# Nanobody replacements at the surface of beta-phosphoglucomutase

The target is bacterial beta-phosphoglucomutase: MPRAIGLLFDMDGVVCDNMPAHEEAWRRFFRGHGLEIDPRDFRENTMGMPTREVLRYYFKRDVSTAEAEELAASKESLYRELYLPTRAPAAGLVEFLTSARAKGHKLGLGTGSKADNVTFILDGLGLRPLFDAVVDASMVTRGKPDPETWLTLAEHLGAAPADCVVFEDSLLGEEAARRAGMAVVALATSHREDEFRHASVAVRDFRGLTPDRAAALAR

The starting nanobody, numbered sequentially rather than by an antibody scheme, is: DVQLVESGGGLVQAGGSLRLSCAASGFTSDPEYEYWGRQAPGKGREWVSGIVNVDNKIAYASSVKGRFTISRDNAKNTLYLQMNNLKPEDTALYYCAKIAPDEDDPSGDRTKRYWGQGTQVTVSS

Computed backbone of the complex, before any changes:
Amino acid sequence: MPRAIGLLFDMDGVVCDNMPAHEEAWRRFFRGHGLEIDPRDFRENTMGMPTREVLRYYFKRDVSTAEAEELAASKESLYRELYLPTRAPAAGLVEFLTSARAKGHKLGLGTGSKADNVTFILDGLGLRPLFDAVVDASMVTRGKPDPETWLTLAEHLGAAPADCVVFEDSLLGEEAARRAGMAVVALATSHREDEFRHASVAVRDFRGLTPDRAAALAR
Amino acid sequence: DVQLVESGGGLVQAGGSLRLSCAASGFTSDPEYEYWGRQAPGKGREWVSGIVNVDNKIAYASSVKGRFTISRDNAKNTLYLQMNNLKPEDTALYYCAKIAPDEDDPSGDRTKRYWGQGTQVTVSS
Repeated sequence: MPRAIGLLFDMDGVVCDNMPAHEEAWRRFFRGHGLEIDPRDFRENTMGMPTREVLRYYFKRDVSTAEAEELAASKESLYRELYLPTRAPAAGLVEFLTSARAKGHKLGLGTGSKADNVTFILDGLGLRPLFDAVVDASMVTRGKPDPETWLTLAEHLGAAPADCVVFEDSLLGEEAARRAGMAVVALATSHREDEFRHASVAVRDFRGLTPDRAAALAR
Repeated sequence: DVQLVESGGGLVQAGGSLRLSCAASGFTSDPEYEYWGRQAPGKGREWVSGIVNVDNKIAYASSVKGRFTISRDNAKNTLYLQMNNLKPEDTALYYCAKIAPDEDDPSGDRTKRYWGQGTQVTVSS
């Protein structure tokens, strides 16, 4: 009998190709605060960070929890507005998820995003019933590259870390998976394949990837 | 050949009800995920409701929750959408979709999404 595997998915840049909308939302947000951000710096130094840390990075100062919540709300509202007209699952994703469920694998979503964005993507695209567990930013105390998100998700699924495979598009998320003792499939959506240092395989989307091939990476 | 045929659409007054059907034929394997979507004029596709076959988990888009009910009759190979308290913003082409093992893949490892042609629902104010 094939062993049931935990398949753990990041949301942004993995479940959907929404990173360009996030980047544009950040660009407009910071421009409104007198800052013109460099797209290469954003991708290299902030991709995968929690929103508060992106704010601290560019404002070059500490940002209180209350200020970060207010600022984040406005940026995230703009992101949802920008992304809505093209909101769609990553190519081949729904087929991949349904096949993995039929084969008995446990599916989890782990994201540095908050509940409103999870609802916008998972409920808006009808993906929520395909996941057995969701861990969002409110459920953890440390963000990537800390392994907490992935370890918490594996616990909710009842899967040992060695029996898990993480799907990630960010270097910080890849490092979190490495620290958690989990194999990685990289989504080369925001980064080139050669930038990933731990991933066993890199793909552009889920077309042509099968659950059995992905699950084999766990051992 | 796999075929999905929707029916039950039409013109209805706001507040009214319709029941959509999606009759399936030609599948040799059970669908893994079955759902209704809709497309309003000039807009992208919107997922409405789905059933995951392996555990019968049902979910609804927030815009229809409490008003629409998805169900299926496996003996008739038919997926249903009961739509109550219809609103003008529910006007759209409604289509069913099924995710199932690819009938052309002898390994059984691949899945494929199958689409119906859709049935028009128009809700007048």

All structures and binding effects described here are computed predictions, not measurements.

## CDR1 and CDR2

Binder Glu32, in CDR1, rests against target Thr98. How is E32L predicted to affect binding?

Predicted binding improves, and this mutant becomes the parent sequence. Leu32 keeps the contact with target Thr98 and also reaches Ala102. The methyl groups on this stretch of helix probably suit a hydrophobic neighbour better than a carboxylate.

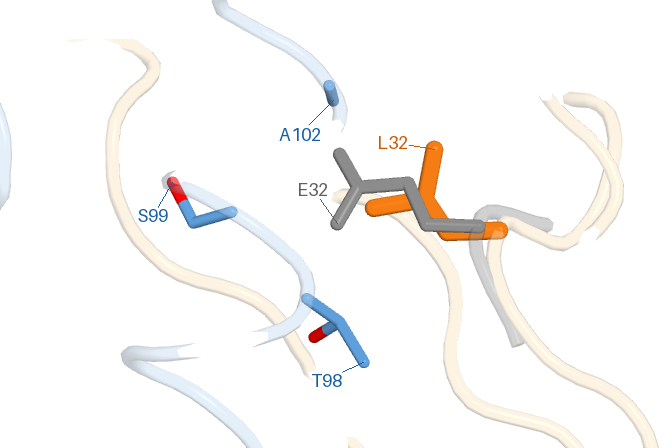
E32L beside target Thr98, Ser99 and Ala102, with the old side chain gray, the new one orange and target residues blue. These views use one predicted model apiece and draw its polar contacts as dashes; the discussion ignores those that don't recur across predictions.

Binder Val52, in CDR2, lies against target Arg101 and Pro129. Does V52F leave predicted binding intact?

No, it is greatly impaired, and Val52 stays. The mutant cannot be placed reliably on the target, so its contacts are unknown. A phenyl ring may be too large for the space valine fills.

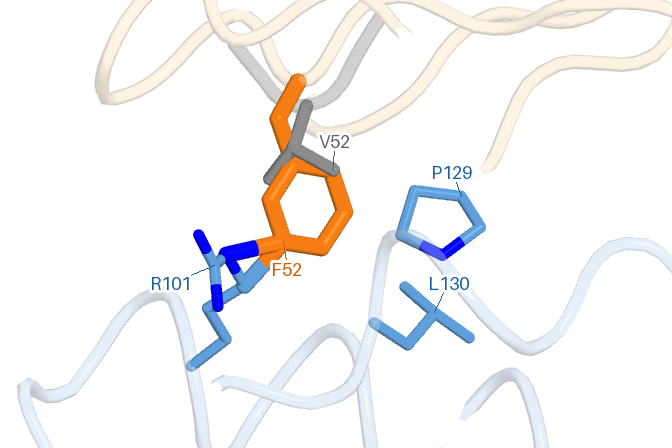
V52F with target Arg101, Pro129 and Leu130.

Binder Lys57, also in CDR2, touches target Pro129 and hydrogen-bonds to the backbone of Phe131. Is the K57R mutant expected to bind more tightly than the parent sequence?

No, modelled binding is far weaker, and no convincing complex emerges. The charge is conserved, so the difficulty may be the bulk or bonding geometry of arginine's broad tip.

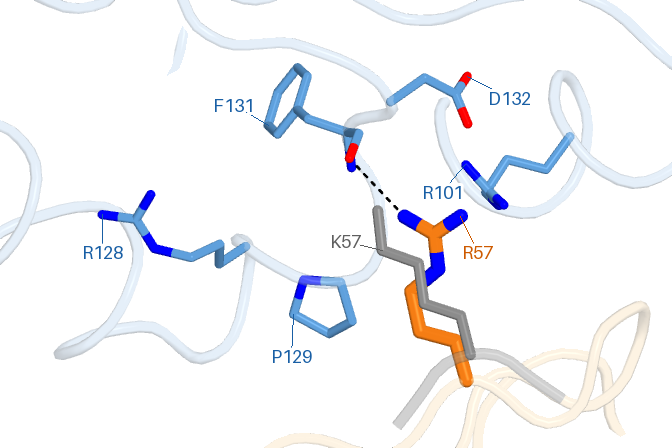
K57R with target Arg101, Arg128, Pro129, Phe131 and Asp132.

## Polar contacts across the three loops

In CDR3, binder Asp109 forms a salt bridge with target Lys103, a hydrogen bond with Thr210 and a backbone hydrogen bond with Ser99, but also lies against the target's like-charged Asp212. Is D109G predicted to be a gain-of-affinity replacement?

No, it reduces computed affinity and is dropped. Gly109 only grazes target Ser99, and binder Lys57 loses its bond to target Phe131. The aspartate's polar contacts apparently outweigh any repulsion.

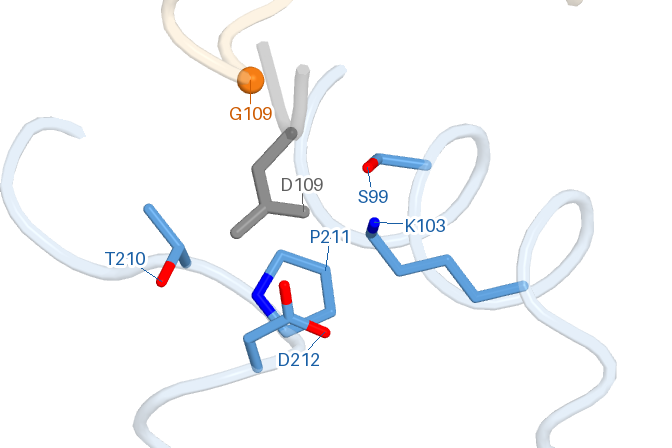
D109G with target Ser99, Lys103, Thr210 and Asp212.

Binder Asp55, in CDR2, forms a salt bridge with target Arg101 near Asp132, while binder Arg110, in CDR3, brushes target Arg207. What is the predicted outcome of D55W together with R110Q?

Modelled binding is severely impaired, with no dependable arrangement of the complex, and neither replacement is kept. Trading a salt bridge for a bulky ring is a plausible cause, but this mutant cannot separate the two changes.

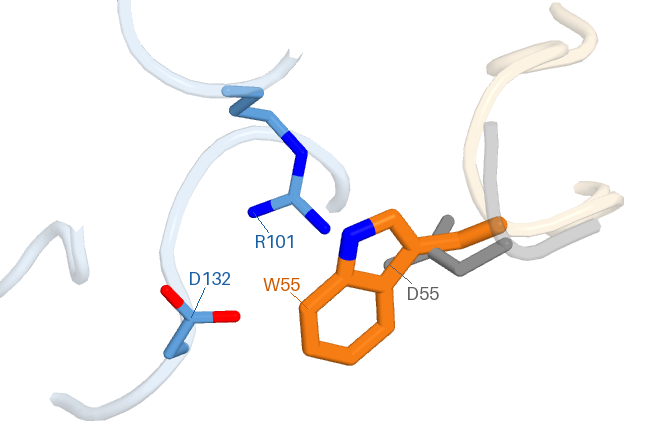
D55W with target Arg101 and Asp132.

Binder Tyr33, in CDR1, sits against target Thr98 and hydrogen-bonds to the backbone of Gly126. Is binding expected to survive Y33W?

No, predicted binding is far worse, so Tyr33 remains. There is no trustworthy complex to inspect, but tryptophan is larger and lacks the hydroxyl, so it may spoil both the fit and the hydrogen bond.

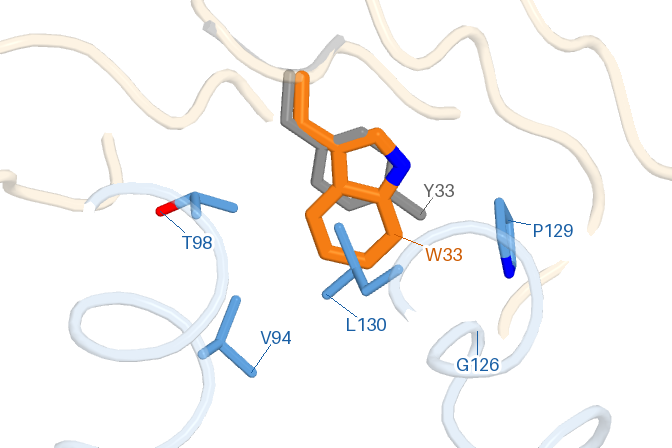
Y33W with target Val94, Thr98, Gly126, Pro129 and Leu130.

## CDR3 and its surroundings

Binder Arg113 forms a salt bridge with target Glu95. Does the R113N mutant bind more tightly than the parent sequence in the prediction?

No, computed binding is weaker, and the replacement is set aside. Asn113 hardly reaches target Glu95, which suggests that a good polar contact with this carboxylate matters.

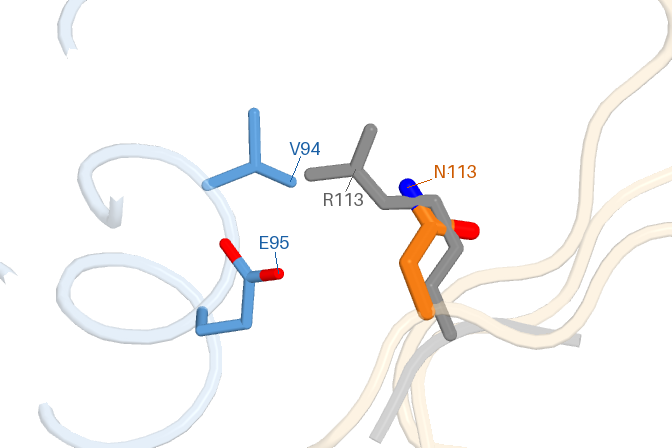
R113N with target Val94 and Glu95.

Binder Thr111 hydrogen-bonds to the backbone of target Glu95 and touches Ser99. Does T111A raise predicted affinity?

Yes, by a large margin, and it joins E32L in the parent sequence. Ala111 gives up the hydrogen bond and nestles against target Glu95. New hydrogen bonds appear nearby: from the backbone of binder Gly108 to target Lys103, and from binder Asp109 and Arg110 to the backbones of target Asp212 and Arg207, respectively. The smaller side chain probably lets the whole loop settle more favorably.

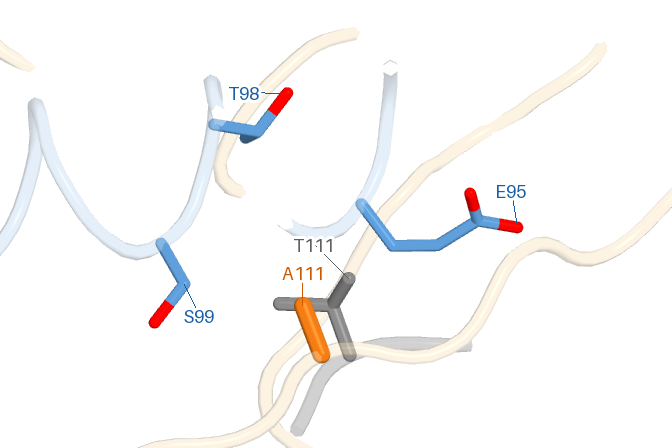
T111A with target Glu95, Thr98 and Ser99.

Binder Gly108 now bonds through its backbone to target Lys103. How does G108Y affect modelled binding?

Predicted binding is essentially unchanged, and the parent sequence keeps glycine. Tyr108 loses the bond and makes only glancing contact with target Lys103. That bond may be dispensable, and the ring seems to find little to engage.

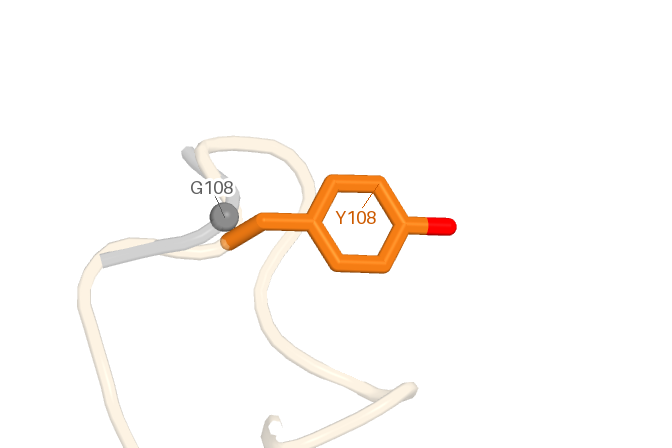
G108Y, with no target residue near enough to be drawn.

Binder Val54, in CDR2, skims target Arg101, while binder Arg113 lies along target Val94 and Glu95, retaining its salt bridge. Do V54L and R113T together leave predicted binding intact?

Yes, they improve it, and both enter the parent sequence. Leu54 still only skims target Arg101, Thr113 hydrogen-bonds to target Glu95, and binder Gly108 loses its bond to target Lys103. A compact hydrogen-bonding side chain can apparently stand in for the salt bridge, although neither replacement can be credited alone.

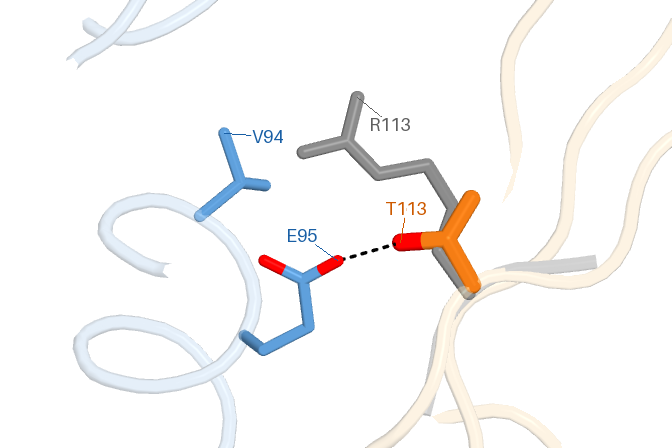
R113T with target Val94 and Glu95.

Binder Arg110 bonds to the backbone of target Arg207 and leans on Thr210, while binder Ala111 touches target Glu95. Is the mutant carrying R110L and A111V predicted to bind more tightly than the parent sequence?

No, its computed binding is weaker, and both are dropped. Leu110 has no lasting target contact, while Val111 meets target Glu95 and Ser99. Binder Asp109 loses its interactions with target Ser99, Lys103 and Thr210, though binder Lys57 gains a bond to the backbone of target Pro129. Losing the arginine, enlarging residue 111, or both may displace CDR3.

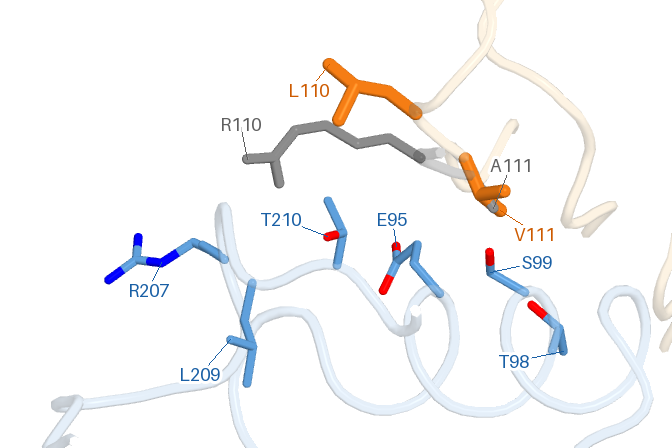
A111V and R110L with target Glu95, Ser99, Arg207 and Thr210.

Binder Thr113 hydrogen-bonds to target Glu95. Is T113Y expected to be a gain-of-affinity replacement?

No, predicted affinity falls, and Thr113 stays. Tyr113 lies against target Val94 and Glu95 without the hydrogen bond. As with asparagine, the likely shortcoming is the missing polar link to the carboxylate.

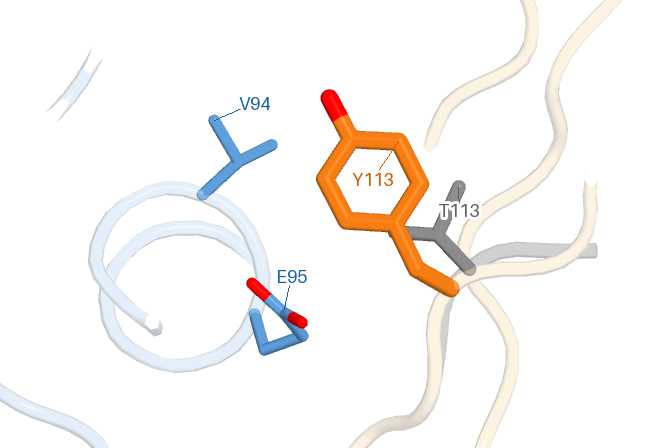
T113Y with target Val94 and Glu95.

## Contacts around target Pro129, Thr98 and Arg207

In the current parent sequence, binder Lys57 touches target Pro129 and sits near the target's like-charged Arg101. What does K57Y do to predicted binding?

It impairs it, and lysine is retained. Tyr57 still touches target Pro129. Binder Trp47 gains a backbone hydrogen bond with target Gly124 and binder Thr113 presses against target Glu95, but binder Val52 loses contact with target Leu130. Taken with K57R, this suggests that CDR2 accommodates slender lysine better than broader side chains.

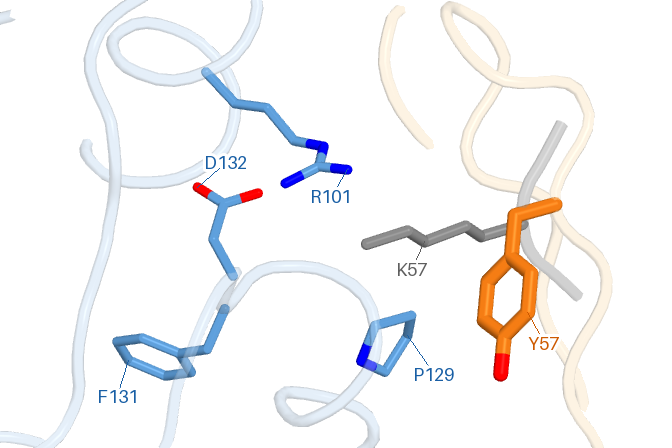
K57Y with target Arg101, Pro129, Phe131 and Asp132.

Binder Leu32 covers target Thr98 and Ala102, while binder Asn56, in CDR2, has no consistent target contact. Do L32D and N56D together preserve modelled binding?

No, predicted binding weakens, and neither is kept. Asp32 scarcely meets target Thr98 and Ala102, Asp56 remains unengaged, and binder Lys57 gains a bond to the backbone of target Pro129. Lost hydrophobic contact would agree with the earlier preference for leucine over glutamate, but N56D may also contribute.

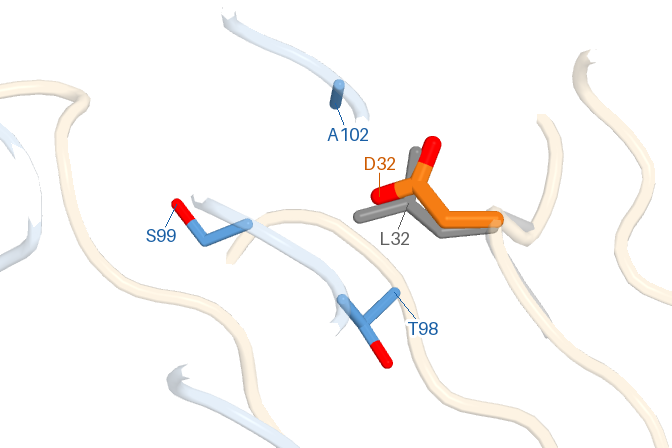
L32D with target Thr98, Ser99 and Ala102.

Binder Arg110 hydrogen-bonds to the backbone of target Arg207 and rests on Thr210. With R110Q alone, is binding predicted to be tighter than for the parent sequence?

No, modelled binding is weaker, so arginine stays. Gln110 only brushes target Gly208 and Thr210. Like leucine, glutamine probably cannot supply arginine's long reach to the target backbone.

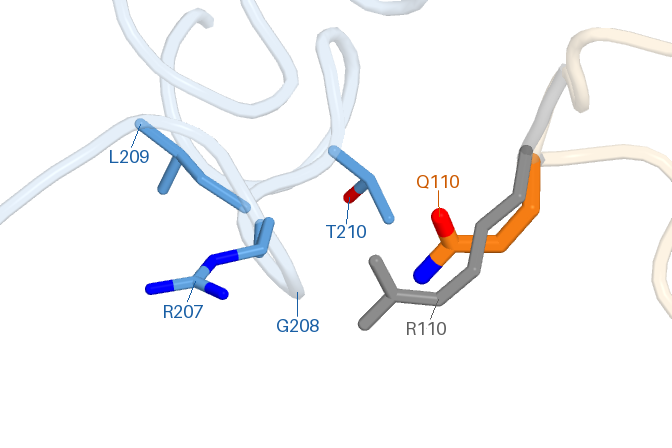
R110Q with target Arg207, Gly208, Leu209 and Thr210.

## The whole interface

The best design carries E32L, V54L, T111A and R113T. Its interface is modelled with confidence, and its predicted binding is far better than that of the starting nanobody.

Its sequence is: DVQLVESGGGLVQAGGSLRLSCAASGFTSDPLYEYWGRQAPGKGREWVSGIVNLDNKIAYASSVKGRFTISRDNAKNTLYLQMNNLKPEDTALYYCAKIAPDEDDPSGDRAKTYWGQGTQVTVSS

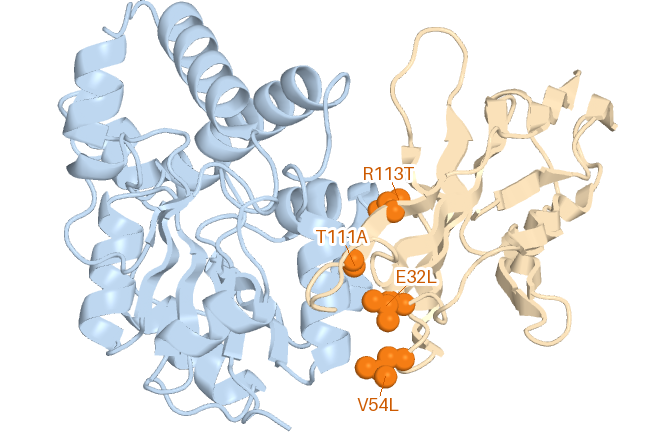
The final complex, with the target pale blue, the binder pale orange and side chains that differ from the start as orange spheres.

The predictions favor a largely hydrophobic centre. Binder Leu32, Tyr33 and Ile99 cover the target helix from Val94 to Ala102, with the tyrosine also bonding to the backbone of target Gly126. Binder Trp47, Val52, Lys57 and Ala59 meet the target stretch from Leu125 to Leu130.

Around this centre, they favor well-placed polar partners: binder Asp55 and Asp109 opposite target Arg101 and Lys103, binder Arg110 reaching the backbone of target Arg207, and a side chain such as binder Thr113 that bonds to target Glu95. Binder position 111 does best with a small alanine.

On the binder, the predictions argue against bulkier side chains at 33, 52 and 57, acidic residues at 32, and replacements that surrender the polar contacts at 109, 110 or 113.